# Redesigning an antibody against ADP-ribosyl-(dinitrogen reductase) hydrolase

Our target was ADP-ribosyl-(dinitrogen reductase) hydrolase from a Halothiobacillaceae bacterium.

Target sequence: MELLISQRIKEKLLAKTPPVHEDEIAQCFANRSGKFLIDLRAEHQTDPATRWFIAETNAGRQLKVIFVPTEDGIRIKSAYDPEPAAVRLYYDKAFN

Starting antibody Fv, numbered sequentially along each chain: VH: QVQLQESGPGLVKPSETLSLTCAVSGYSVTSLGFVGWIRQPPGKGLEWIGSIDRNGRTNYNPSLKSRVTISVDTSKNQFSLKLSSVTAADTAVYYCAGGKYFLFSFKNWGQGTLVTVSS VL: QSVLTQPPSVSAAPGQKVTISCSGSSSNIGNNYVSWYQQLPGTAPKRLIYDSSKRESGIPDRFSGSKSGTSATLGITGLQTGDEADYYCGTSNVNEIIVFGGGTKLEIK

Predicted starting complex, target first:
């Protein structure tokens, strides 16, 4: 799995509290148990559509990961600790 | 450079299990993003059966999923299909194929093998 | 019963051009890349177009792909008798379920 992370996104991830590291994102993809969901927000319209999911790192940190799949790899748009409402939404929508 | 080749019995009796193997050469099977099986009944279109990714996650065609198992043998650089409880409707050319994860398409295809289900 | 709808056949003379349509929905084509496959008689499918509009290496530029909304189109210009084949579109949904169109037979007359 090849993660494509631009310099701008790398800086954004390291500015999170706590910082989000690239290996944590890779672990979330490997540990995924639910479906991907489509990001329906108008400012995130892409082709192919931007997707998101919630999964845990190997250390148990829960992250919301937002990405666009491409032939060359997975383009990361963002990753961060989700609000409890987003976790609830994910489990309501992504496990059926 | 990547080459895929199907093998297995060309004739299977109804109610038995269809079992096919795909040998991968030129690449490690774990270096492909995902691998899978597609079938084509004579004179008809392509039907995706299922796929398995490098993390072992499987996805199956909902119409077949109760009867399908796809697995990988990394020591032999192979992956396999088992389709249980076959009927004449399962007669088809079976292709193994591979692609990159999230591309939702298959770059590399085997030559296909005809499996006939006959009583 | 294909999820993606293609015309059963199209025909044209050598040197002409054709388009082959593939109609789906927001849950498949609308949210995902589309690929196109050529199947010459008696052979395995070969991917022509990936990522909706990119040609595989070695595919001449008279083959083109595009996508708009929930539909995709394969264009073939300068038709040659060797282009006579079945053509399939393919895509997926977000759950990695892969679907194909029913196929289109291209006849060169």
């Amino acid at each position: 799995m090849e993660l494509l992370i631009s310099q701008r996104i790398k800086e954004k991830l390291l500015a999170k509290t706590p910082p989000v590291h690239e290996d944590e994102i890779a672990q979330c993809f490997a540990n995924r148990s639910g479906k991907f969901l489509i990001d329906l927000r108008a400012e995130h319209q892409t082709d192919p559509a931007t997707r998101w999911f919630i999964a845990e790192t190997n250390a148990g940190r829960q992250l919301k990961v937002i990405f666009v799949p491409t032939e060359d790899g997975i383009r990361i748009k963002s990753a961060y600790d989700p609000e409890p409402a987003a976790v609830r939404l994910y489990y309501d929508k992504a496990f059926n | 450079q990547v080459q895929l080749q199907e093998s297995g019995p060309g004739l299977v009796k109804p109610s038995e299990t269809l079992s096919l193997t795909c040998a991968v050469s030129g690449y490690s099977v774990t270096s492909l993003g995902f691998v899978g099986w597609i079938r084509q009944p004579p004179g008809k279109g392509l039907e995706w059966i299922g796929s398995i990714d490098r993390n072992g996650r499987t996805n199956y065609n909902p119409s077949l999923k109760s009867r399908v198992t796809i697995s990988v043998d990394t020591s032999k650089n192979q992956f396999s299909l088992k389709l249980s409880s076959v009927t004449a409707a399962d007669t088809a050319v079976y292709y193994c194929a591979g692609g990159k994860y999230f591309l939702f398409s298959f770059k590399n295809w085997g030559q296909g093998t005809l499996v006939t289900v006959s009583s | 019963q294909s999820v993606l709808t293609q015309p059963p056949s199209v025909s044209a003379a050598p040197g002409q051009k054709v388009t082959i349509s593939c109609s789906g929905s927001s849950s498949n084509i609308g949210n995902n890349y589309v690929s196109w496959y050529q199947q010459l008689p008696g052979t395995a499918p070969k991917r022509l177009i990936y990522d909706s509009s990119k040609r595989e290496s070695g595919i001449p530029d008279r083959f083109s792909g595009s996508k708009s909304g929930t539909s995709a189109t394969l264009g073939i210009t300068g038709l040659q008798t060797g282009d006579e084949a079945d053509y399939y579109c393919g895509t997926s949904n977000v759950n990695e379920i892969i679907v194909f169109g029913g196929g289109t037979k291209l006849e060169i007359k």

All the structures and binding effects here came from computation, and none was measured.

## The VL contacts around target P48 and E71

Variant 1 made two swaps in VL: Y to F at position 33 and D to Y at position 51. Y33 had rested against target D47 and P48, while D51 sat near another negative charge, target E71. Predicted binding hardly changed. F33 touched target P48, P69 and T70, and Y51 met T70 and E71, but contacts were lost elsewhere, perhaps offsetting these. The starting antibody remained our working design.

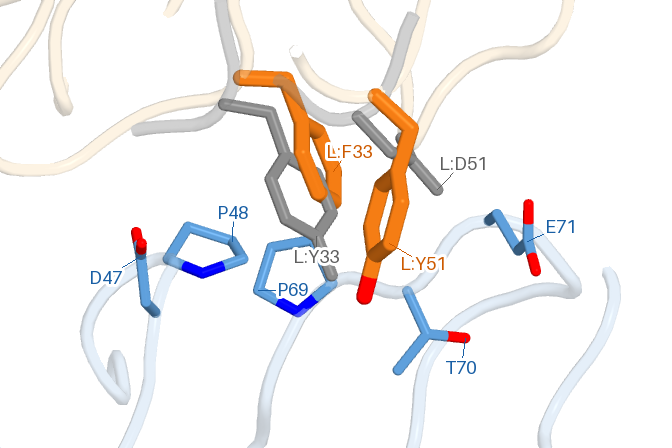
VL Y to F at position 33 and D to Y at position 51 beside target D47, P48 and P69 to E71, with old side chains gray, new ones orange and target residues blue. Only one of the repeated predictions is pictured each time, with dashes for its possible hydrogen bonds; some don't hold up in repeat predictions, and the text doesn't count them.

Variant 2 swapped Y to M at position 50 of VL, a framework residue lying against target E71. The modelled interaction held steady, and the swap was left behind. Methionine also reached E71, so its long side chain apparently could stand in for the ring.

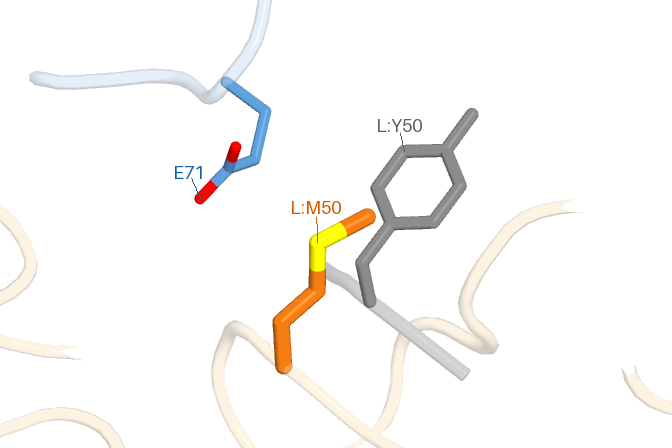
VL Y to M at position 50, beside target E71.

Variant 3 returned to the tyrosine on target D47 and P48, with Y to L at position 33 of VL. It was predicted to bind far more tightly and became the working design. Leucine touched target P48 and T70, and VL D51 gained a hydrogen bond to the backbone of target E71. The smaller side chain may have let that loop settle closer. Recall that variant 1 had kept a ring here and removed the aspartate.

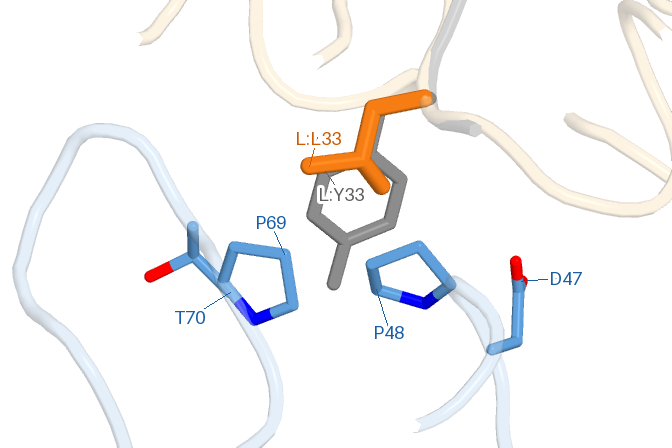
VL Y to L at position 33, among target D47, P48, P69 and T70.

In variant 4, the swap was Y to G at position 50 of VL, where tyrosine still leaned on target E71. The modelled interface deteriorated, so tyrosine stayed. Glycine made no lasting contact. Taken with the methionine result, this suggested that the position needed enough bulk to cover the glutamate's carbon stem.

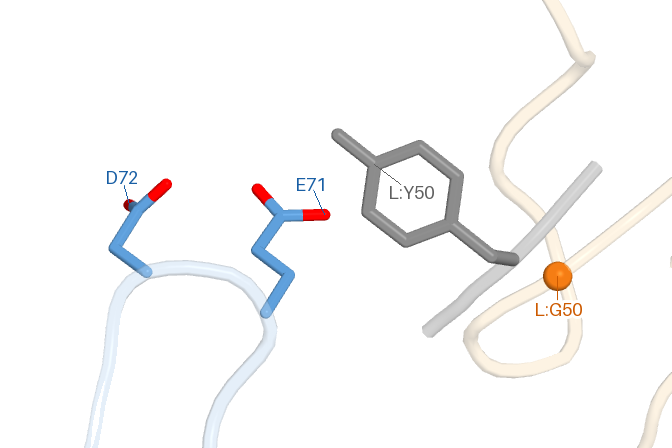
VL Y to G at position 50, near target E71 and D72.

## The VH CDR-H3 loop

Variant 5 swapped L to G at position 103 of VH, where leucine lay against target T70 and E71. This was predicted to boost binding, and it joined the working design. Glycine only grazed E71, but VH F102 regained target P69 and VH N55 reached target A30, although VH R57 lost a hydrogen bond. Less bulk or a more flexible backbone may have helped the neighbours seat themselves.

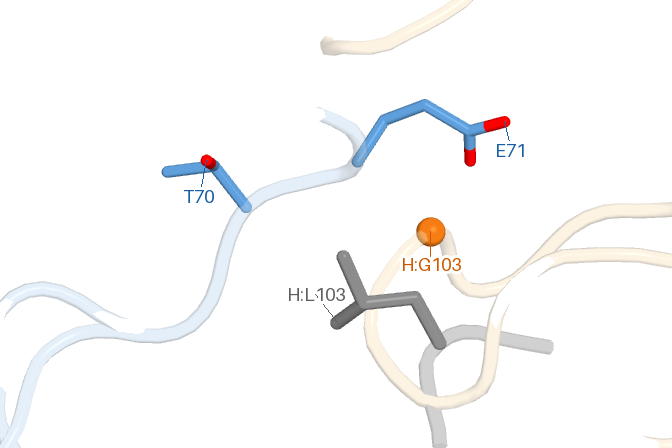
VH L to G at position 103, near target T70 and E71, with the old binder laid onto the new pose.

Variant 6 changed K to R at position 100 of VH, a lysine resting on target E71. Predicted binding stayed about level, and the working design kept lysine. Arginine held the same contact, as one might expect of another long, positive side chain, and a new touch between VL E96 and target F36 seemed to add little.

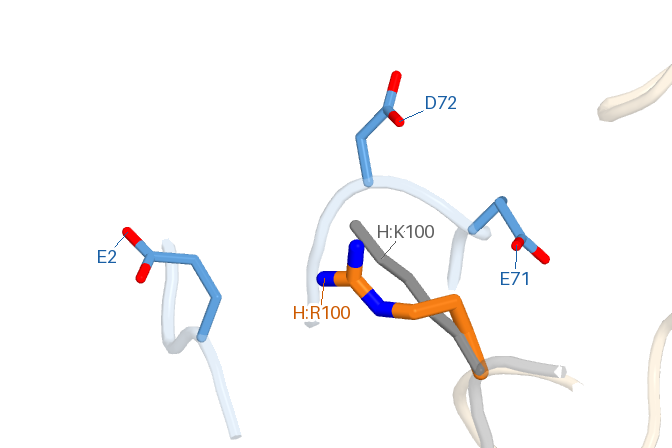
VH K to R at position 100, with target E2, E71 and D72.

Next came variant 7, Y to L at position 101 of VH. The tyrosine had hydrogen-bonded to target R32 and touched target F36. The modelled interaction was essentially unchanged, and the swap was set aside. Leucine found no steady partner, so the tyrosine's contacts were probably worth less than they looked.

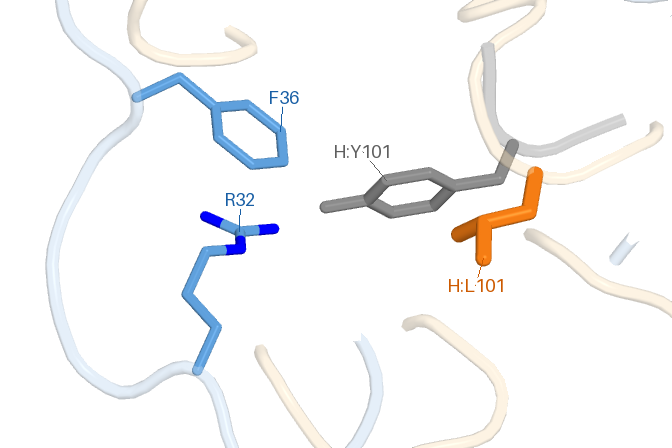
VH Y to L at position 101, near target R32 and F36.

Variant 8 revisited the lysine against target E71, with K to H at position 100 of VH. It was predicted to bind more weakly and was dropped. Histidine still touched E71, so contacts alone did not explain the loss. Being shorter and mostly uncharged, it may have complemented the glutamate less well.

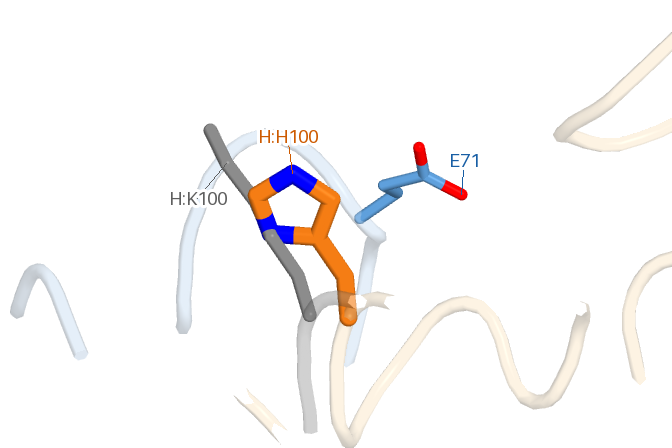
VH K to H at position 100, beside target E71.

## The loops facing target F29 to F36

Variant 9 combined two VH swaps, R to G at position 57 and K to N at position 100. R57, in CDR-H2, had lain along target R32 and hydrogen-bonded to its backbone despite their like charges, while K100 touched target E71. The modelled interface deteriorated sharply, and neither swap was kept. N100 still met E71, but G57 held nothing steadily. Target R32 gained a salt bridge to VH D53 and lost the one to VL E96. Lost packing and lost charge could both have mattered, and this variant could not separate them.

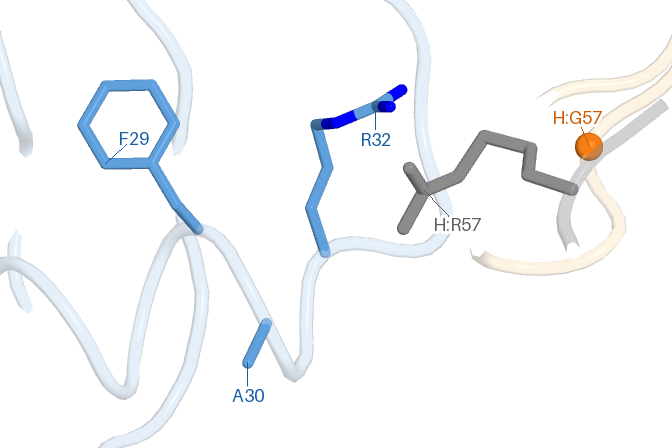
VH R to G at position 57, with target F29, A30 and R32.

Variant 10 paired Y to F at position 101 of VH with N to E at position 95 of VL. Y101 had engaged target R32 and F36, whereas N95 only brushed target K35. Predicted binding barely moved, so the working design stood. F101 touched target M1, and E95 formed a salt bridge with K35. That bridge may have just repaid the cost of taking two charges out of water, or the swaps may have cancelled.

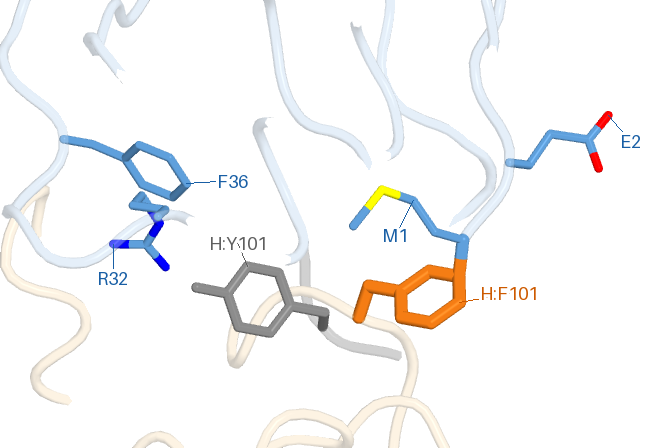
VH Y to F at position 101, among target M1, E2, R32 and F36.

Variant 11 brought together K to R at position 100 and F to M at position 102, both in VH. K100 had rested on target E71, and F102 sat among target F29, F36, F67, P69 and I74. The modelled interaction got stronger, and both swaps entered the working design. R100 kept E71, M102 kept F36, P69 and I74, and VH Y101 now reached I74 too. Arginine alone had been neutral, which pointed to methionine, by itself or together with arginine. Its flexible chain perhaps fitted this hydrophobic patch more comfortably than a rigid ring.

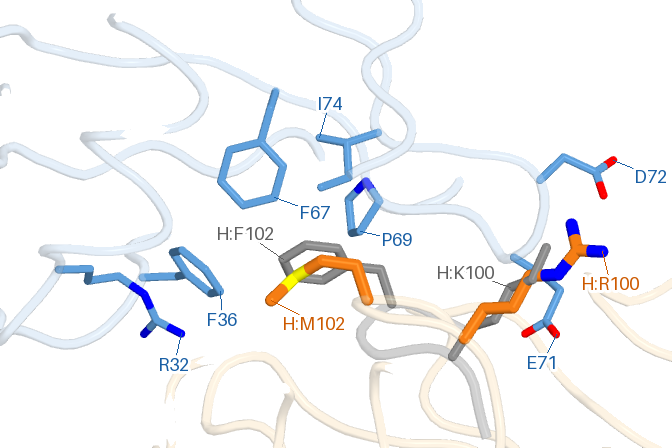
VH F to M at position 102 and K to R at position 100, with target residues including F36, P69, E71 and I74.

Variant 12 swapped N to F at position 55 and R to H at position 57 of VH. N55 had hydrogen-bonded to the backbone of target F29 and touched A30; R57 lay along target R32 and bonded to the S33 backbone. The modelled interface neither improved nor deteriorated appreciably, and the pair was not carried forward. F55 met target M1, F29 and A30, while H57 lay against R32 and bonded to its backbone, plausibly an even trade.

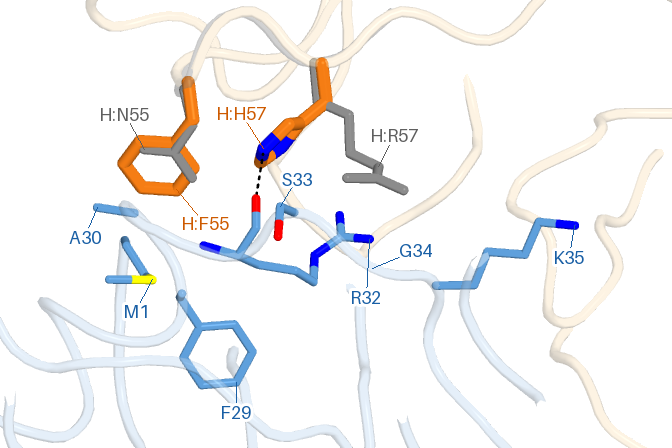
VH N to F at position 55 and R to H at position 57, with target residues including M1, F29, A30 and R32.

Variant 13 changed only that arginine on target R32 and S33, with R to N at position 57 of VH. The swap was predicted to diminish binding, so arginine remained. Asparagine merely skimmed target R32 through K35, and new polar contacts from VH D53 and N55 did not compensate. The position seemed to need a side chain large enough to lie along R32, as arginine and histidine had.

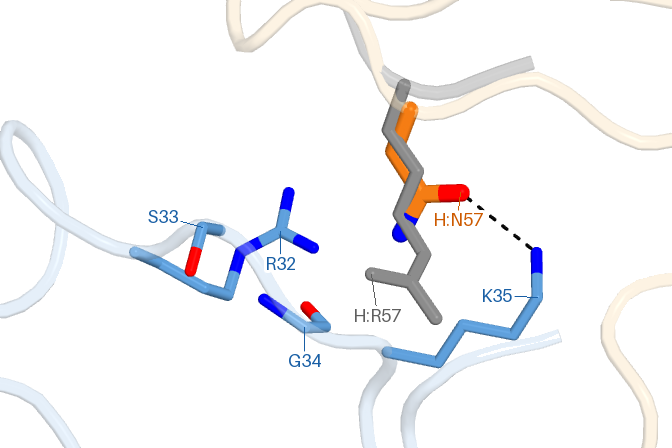
VH R to N at position 57, near target R32 to K35, with the old binder laid onto the new pose.

## The hydrophobic surface around target F36

Variant 14 swapped M to Y at position 102 of VH, where methionine nestled against target F36, P69 and I74. It was predicted to bind much more weakly and was discarded. Tyrosine kept those partners and added target F29, while VH Y101 lost I74 and VL V94 lost F36. The ring may have displaced its neighbours, and its hydroxyl, which phenylalanine lacked, may have been costly to bury.

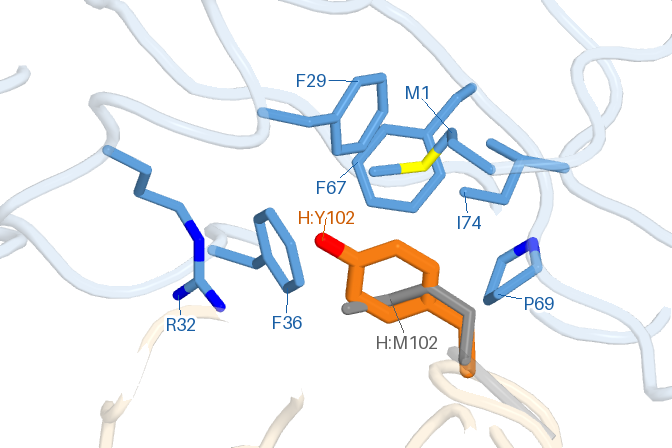
VH M to Y at position 102, with target residues including F29, F36, P69 and I74.

Variant 15 made the swap V to W at position 94 of VL, a CDR-L3 residue touching target F36, L37 and I38. The modelled interaction got weaker, and valine stayed. Tryptophan held I38 and reached target L40 but gave up F36 and L37, probably because it was too large for the valine's niche.

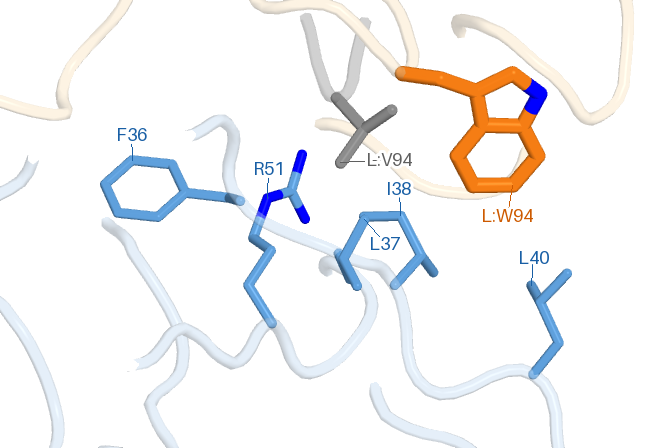
VL V to W at position 94, near target F36, L37, I38, L40 and R51.

## The whole interface

The best design overall was variant 11, predicted to bind far more tightly than the start. In VL it carried Y to L at position 33, and in VH it carried K to R at position 100, F to M at position 102 and L to G at position 103.

Final sequence: VH: QVQLQESGPGLVKPSETLSLTCAVSGYSVTSLGFVGWIRQPPGKGLEWIGSIDRNGRTNYNPSLKSRVTISVDTSKNQFSLKLSSVTAADTAVYYCAGGRYMGFSFKNWGQGTLVTVSS VL: QSVLTQPPSVSAAPGQKVTISCSGSSSNIGNNLVSWYQQLPGTAPKRLIYDSSKRESGIPDRFSGSKSGTSATLGITGLQTGDEADYYCGTSNVNEIIVFGGGTKLEIK

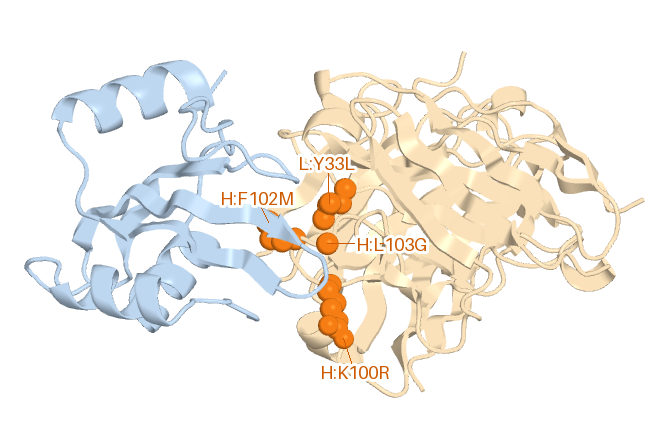
The final complex, with the target pale blue, the binder pale orange and side chains that differ from the start as orange spheres.

So what did this target want? On the hydrophobic surface around its F36, the predictions favored moderately sized nonpolar side chains: methionine at VH 102 and valine at VL 94. Near target T70 and E71, they favored less bulk in particular places, with leucine at VL 33 and glycine at VH 103. Against E71 itself, they preferred a substantial side chain at VL 50 and a long, positive one at VH 100. At VH 57, they favored a residue able to lie along target R32, whereas VH 101 was forgiving. Salt bridges from VL R47, K67 and E96 to target E71, D47 and R32 were present at both start and finish, although their worth was never tested directly.

The predictions argued against tyrosine at VH 102, tryptophan at VL 94, glycine at VL 50, histidine at VH 100 and small residues at VH 57. Across the variants, they seemed to reward a side chain that let its neighbours fit more than one that simply added contacts.